Q: The target is a DUF1488 domain-containing protein from Noviherbaspirillum: MNQPVSTPRLSPEGVAFTVVVDYARHDCLITTQALCKLRAFDSNDPDADIMGIFKAFEANIHGIARRLAAAGVAGSPLVLRPETFTSPRTQ

The starting nanobody, numbered sequentially along its chain, is: QVQLVESGGGLVQAGGSLRLSCAASGSLSNVFAMGWYRQAPGKQRELVAAIFGAGFTRYADSVKGRFTLSRDNAKNTVYLQMNSLKPEDTAVYYCNVLKEERYWGQGTQVTVSS

This is the structural model for those sequences.
Amino acid sequence: MNQPVSTPRLSPEGVAFTVVVDYARHDCLITTQALCKLRAFDSNDPDADIMGIFKAFEANIHGIARRLAAAGVAGSPLVLRPETFTSPRTQ
Amino acid sequence: QVQLVESGGGLVQAGGSLRLSCAASGSLSNVFAMGWYRQAPGKQRELVAAIFGAGFTRYADSVKGRFTLSRDNAKNTVYLQMNSLKPEDTAVYYCNVLKEERYWGQGTQVTVSS
Repeated sequence: MNQPVSTPRLSPEGVAFTVVVDYARHDCLITTQALCKLRAFDSNDPDADIMGIFKAFEANIHGIARRLAAAGVAGSPLVLRPETFTSPRTQ
Repeated sequence: QVQLVESGGGLVQAGGSLRLSCAASGSLSNVFAMGWYRQAPGKQRELVAAIFGAGFTRYADSVKGRFTLSRDNAKNTVYLQMNSLKPEDTAVYYCNVLKEERYWGQGTQVTVSS
């Protein structure tokens, strides 16, 4: 059975993972800073380690990464930063 | 500075519904997340529901399927529709916005009677 994504890997910069969009594989990285900000909003386990936070938000992180890849955002790896999770200016 | 105005709390019988509102004003650029926390007597404040600036929503396991968070961007207002309420949902509900800093509302009491 084919697996479309690789196993996520912890690194000093954050968590490396992959997504598939339009039959193309995209290497991605979510930074430690972005994961820590997600952890800060989760009151259930404020001390969860970085991989634990990634797994708790994994579906959401993959969805964002696939949206960015589909929109043609450049870069290898495609990097998800804290700003990736903020709303655009609406003023 | 962000100001949050909560409304919609009250007393309701078990099985009933309430809709909480949180109107946000002030500088709302670069919002990381908005949502609701609650605190019951003798318990720690816990996340109930959040919508992130990236567009996804998360719920506490205890409220999944019963509570729905929605946002009206034109009014900068977040709503929490609470259905099938249980006495265990009794708490003060707090609106929260996270940007660079965290902002809290004053809270609204929800009481669910047996």

A: All structures and outcomes here are computed predictions about the interface, not measurements.

Q: What happens with F52I and F56L in the binder's CDR2?

A: This mutant is predicted to diminish binding sharply, so the starting design remains the running best. I52 loses contact with target F41, and L56 with target F57 and F85. Binder G53 and A54 also lose their backbone hydrogen bonds to target F85. The smaller side chains may fill this aromatic surface too poorly to hold the loop in place.

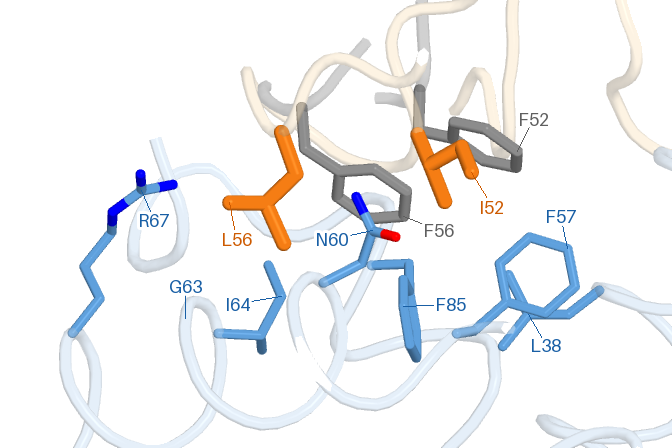
F56L and F52I near target L38, F57, I64 and F85, with old side chains gray, new ones orange and target residues blue. Only one of the repeated predictions is pictured each time, with dashes for its possible hydrogen bonds; the text follows the consensus of the predictions, so the two can differ.

Q: How about S27N in CDR1 with R58Y in CDR2?

A: The pair is predicted to be damaging and is dropped. Neither residue at binder position 27 makes steady contact. Y58 still rests against target F57, but lacks the arginine's hydrogen bonds to target N60 and the A56 backbone, a plausible cost in this setting.

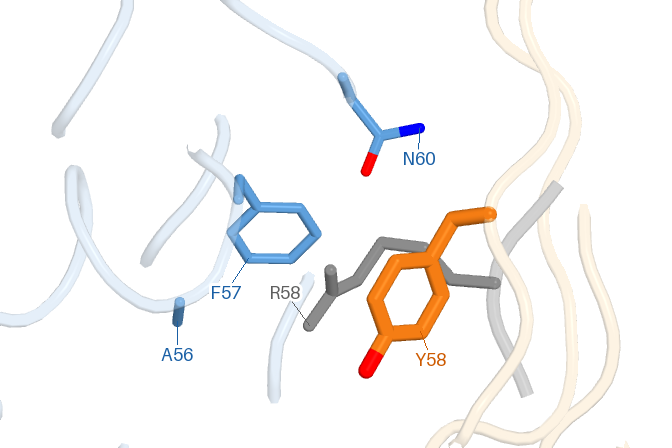
R58Y beside target A56, F57 and N60.

Q: And L28I and F32H in CDR1, with L98M in CDR3?

A: These are predicted to be strongly deleterious, though no reliable bound arrangement emerges. In the running best, L28 only grazes the target, F32 nestles against target K37, L38, F85 and T86, and L98 meets target K37 and F41. Polar histidine may suit that largely nonpolar site poorly, but there are no new contacts to check.

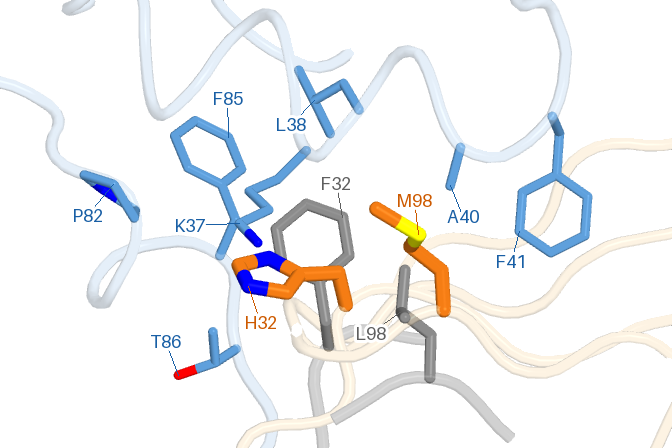
F32H and L98M near target K37, L38, F41 and F85.

Q: What do L28P and A33S do in CDR1?

A: They are predicted to be neutral, and the running best stands. Proline gives up only a glancing contact with target Q91, while serine, nearly as small as alanine, still touches target F41.

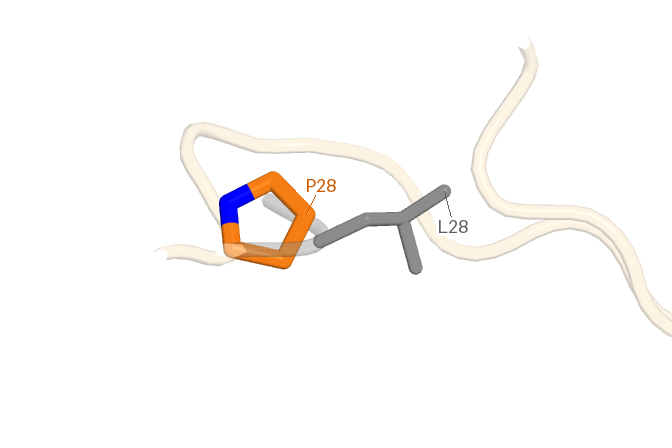
L28P, with no target residue close enough to draw.

Q: What about L28I, F56Y and, in CDR3, E100D?

A: This mutant is predicted to be very damaging and is set aside, with no trustworthy model of its complex. Binder L28 and E100 hardly touch the target, whereas F56 sits among target F57, N60, I64 and F85. An added hydroxyl might fit badly there, though that is conjecture.

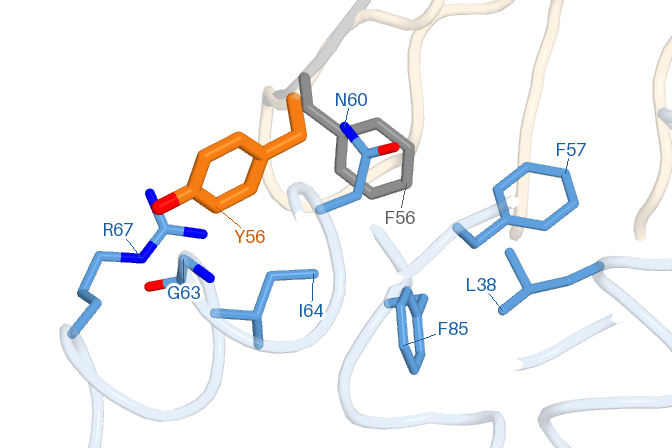
F56Y among target F57, N60, I64 and F85.

Q: How do L28V and S29D fare in CDR1?

A: They are predicted to boost binding, and this mutant becomes the running best. Binder S29 only brushes target R89, but negatively charged D29 forms a salt bridge with it. That is the likelier source of the gain, since V28 remains peripheral, just reaching target S87.

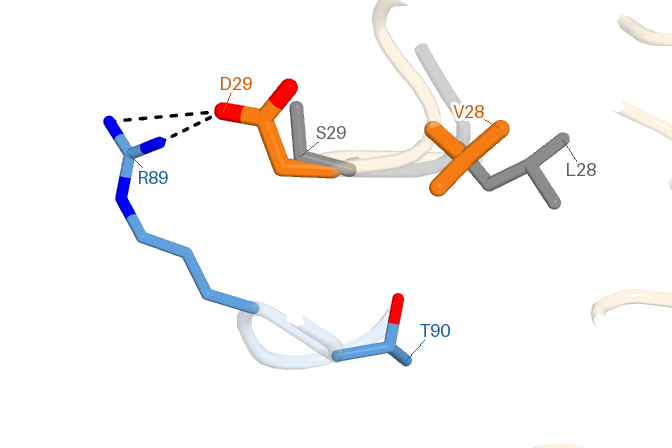
S29D and L28V near target R89 and T90.

Q: What comes of F32Y in CDR1 with G53S in CDR2?

A: The combination is predicted to diminish binding greatly and is not kept. Y32 loses the phenylalanine's contacts with target L38 and F41. S53 touches target T86, but neither it nor binder A54 keeps its backbone hydrogen bond to target F85. Glycine may allow a close approach that serine hinders.

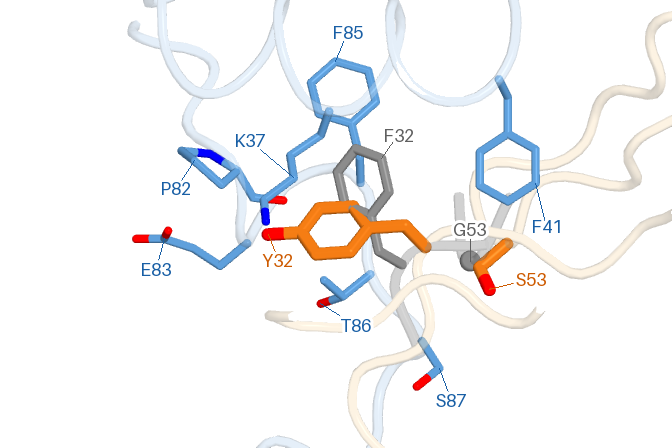
F32Y and G53S near target K37, F41, F85 and T86.

Q: And F52Y together with R58Y?

A: Here they are predicted to be strongly deleterious, leaving the running best unchanged. Y52 gains a hydrogen bond to the target's L38 backbone but loses contact with target F41. Y58 gives up the bond to the target's A56 backbone, and framework Y37 loses its own to target A40. The losses apparently outweigh the gain.

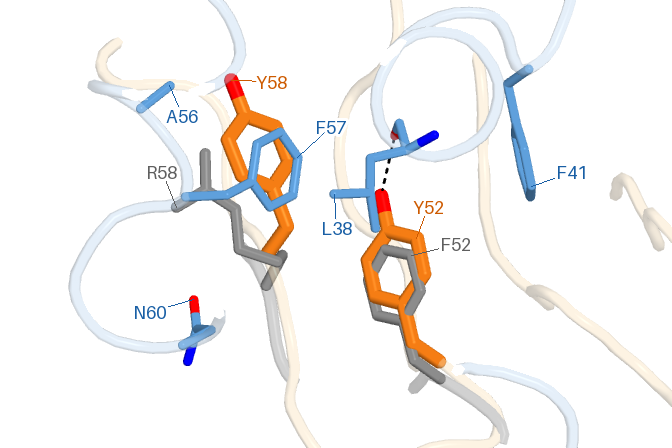
F52Y and R58Y near target L38, F41, A56 and F57.

Q: What if R58Y is paired with V31F in CDR1?

A: This mutant is predicted to be damaging and is discarded. Binder V31 hydrogen-bonds to target S87 through its backbone, whereas F31 here merely skims target F85 and T86. Y58 again keeps contact with target F57 without bonding to A56. Either loss could matter.

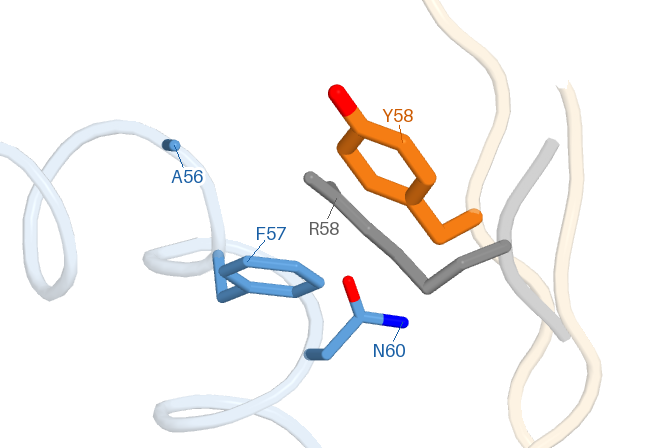
R58Y next to target A56, F57 and N60.

Q: How about D29T, V31T and F32L, all in CDR1?

A: They are predicted to diminish binding severely, so the running best stays. Uncharged T29 cannot form the salt bridge with target R89. T31 preserves the backbone bonds to target S87, but the smaller L32 loses target L38, F41 and P82. Lost charge pairing and thinner packing probably both contribute.

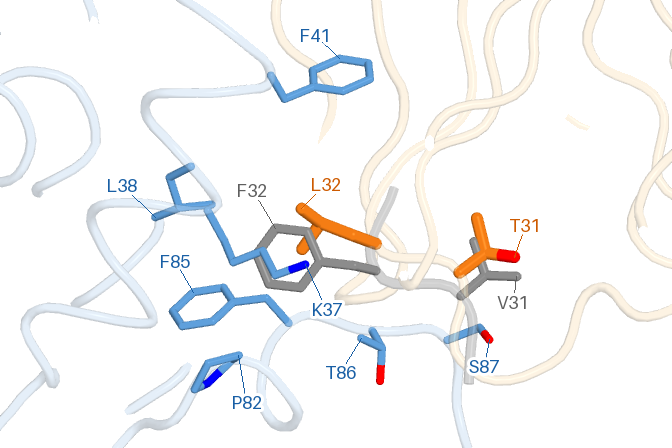
F32L and V31T near target L38, F41, P82 and S87.

Q: What is the effect of V31F with L98E?

A: The pair is predicted to be tolerated, without displacing the running best. This time F31 keeps the backbone bonds to target S87 and lays its ring against that residue. E98 trades nonpolar contact with target K37 for a salt bridge. However, binder F52 and F56 lose contact with target F57, perhaps cancelling those gains.

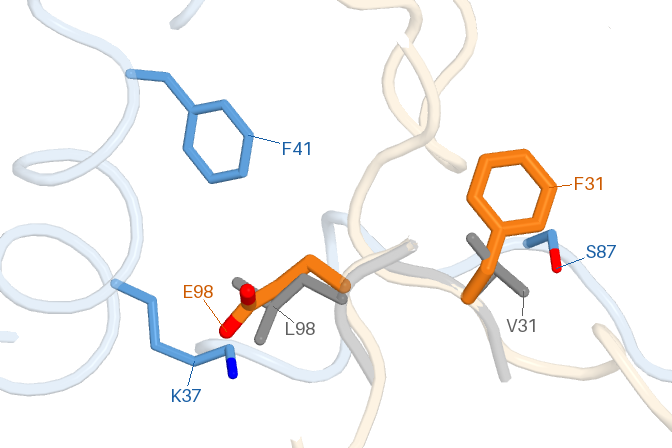
V31F and L98E with target K37, F41 and S87.

Q: And A33I in CDR1 with A54T in CDR2?

A: This mutant is predicted to be highly deleterious and is dropped. I33 still touches target F41, but binder F52 no longer does. T54 gains a backbone hydrogen bond to target R67 while losing the one to F85 and its contact with I64. Branched side chains may crowd sites where alanine fits.

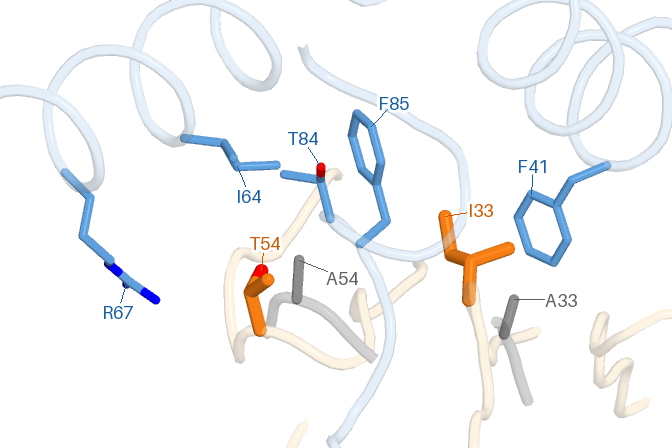
A54T and A33I near target F41, I64, R67 and F85.

Q: What about N30G and V31F in CDR1, plus F52Y?

A: These replacements are predicted to be advantageous, and all pass into the new running best. Where binder N30 made only faint contact, flexible G30 offers a backbone hydrogen bond to target S87. F31 keeps its bonds to that serine and adds ring contact. Y52 retains target L38, F41 and F57 while its hydroxyl reaches target D42. Polar contacts seem to be added without sacrificing packing, though no single replacement can be credited.

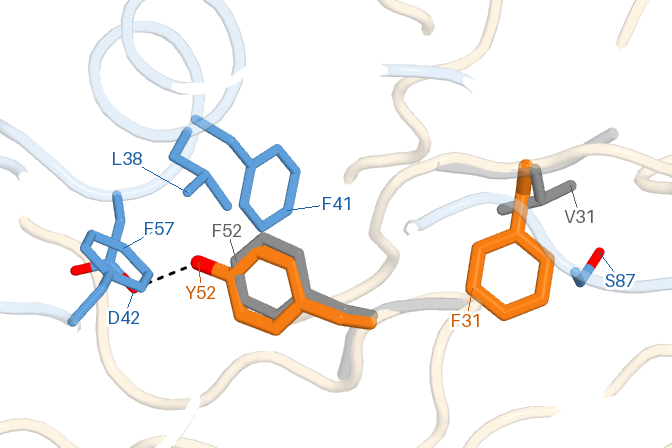
F52Y and V31F with target L38, F41, D42, F57 and S87.

Q: How do Y52I, R58F and, in CDR3, R102H fare?

A: The mutant is predicted to diminish binding drastically and is not kept. I52 loses target L38, F57 and the hydrogen bond to D42. Nonpolar F58 cannot reproduce the arginine's salt bridge with target D42 or its bonds to A56 and N60. H102 still bonds to the target's A40 backbone but loses contact with F41. Both packing and polar pairing appear to suffer.

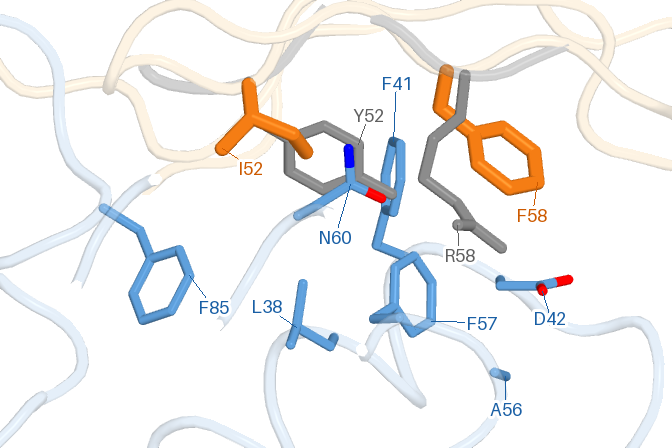
Y52I and R58F near target L38, F41, D42 and F57.

Q: What happens when R58Y is combined with L98E?

A: Together they are predicted to be beneficial, giving a new running best. Y58 gives up the arginine's polar contacts but hydrogen-bonds to target R39 and lies against A56 and F57. E98 forms a salt bridge with target K37, and the binder's framework Y37 shifts from target F41 to R39 and A40. Neither replacement appeared in an improved mutant earlier, so the gain may depend on this rearrangement and on the replacements already carried forward.

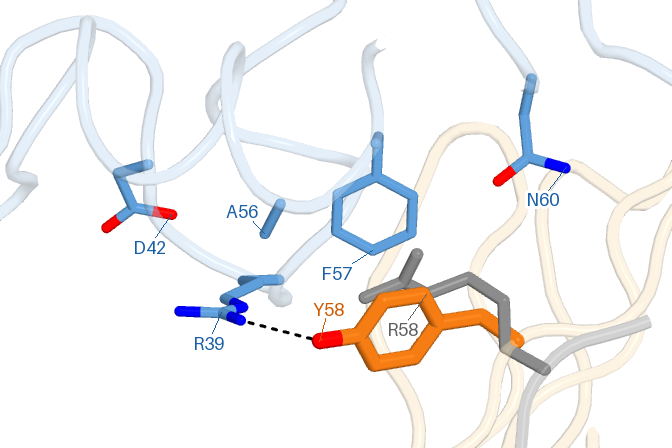
R58Y near target R39, D42, A56, F57 and N60.

Q: And F31N with F56H?

A: This pair is predicted to be severely damaging, although the model finds no dependable placement for it, and the running best stands. Polar side chains replace the rings that rest on target S87 and among target F57, N60, I64 and F85. Poorer packing is a reasonable but unconfirmed explanation.

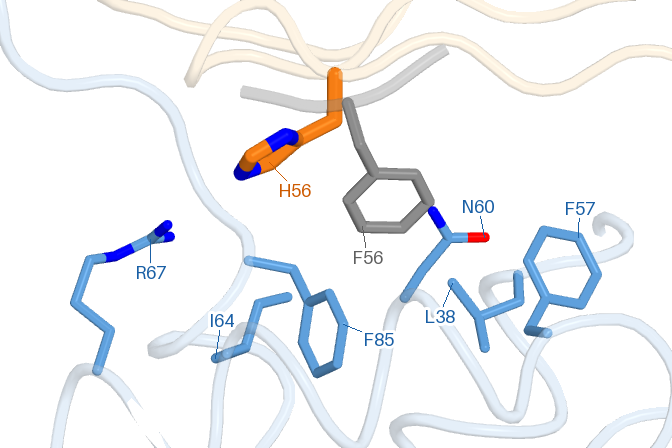
F56H, laid onto the earlier design's pose, near target F57, N60, I64 and F85.

Q: Which design is best overall?

A: The one carrying L28V, S29D, N30G, V31F, F52Y, R58Y and L98E is predicted to bind far better than the start, with a confidently modelled interface: QVQLVESGGGLVQAGGSLRLSCAASGSVDGFFAMGWYRQAPGKQRELVAAIYGAGFTYYADSVKGRFTLSRDNAKNTVYLQMNSLKPEDTAVYYCNVEKEERYWGQGTQVTVSS

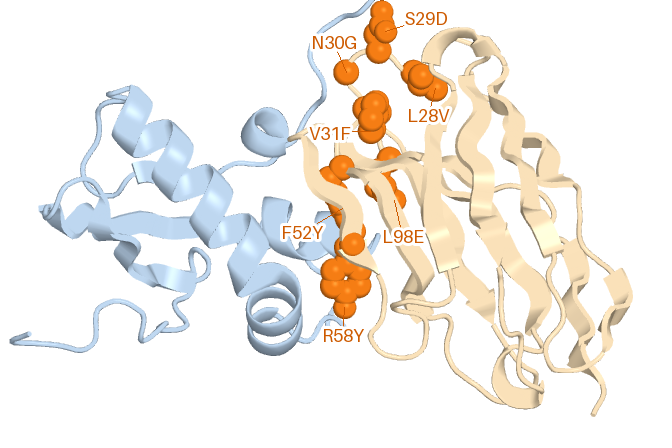
The final complex, with the target pale blue, the binder pale orange and side chains that differ from the start as orange spheres.

Q: What does this target want from a binder?

A: The predictions favor an aromatic core: binder F32 against target K37, L38, P82 and F85, binder F56 among target F57, N60, I64 and F85, and phenylalanine or tyrosine at binder position 52 against target L38 and F57. They also favor backbone hydrogen bonds, from small binder G53 and A54 to target F85, and from binder G30 and F31 to target S87.

Around that core, they favor complementary polar groups. Binder D29 pairs first with target R89 and, in the final design, with T90. Binder E98 meets target K37, binder R102 meets target D42, and framework Y37 and R45 bond to the target's backbone at R39 and A40. Binder position 58 suits arginine, or tyrosine in the setting where it reaches target R39.

The predictions argue against replacing binder F32 or F56, putting isoleucine at 52, or enlarging G53 or A54. Every replacement came with others, however, so these are patterns across mutants rather than isolated effects.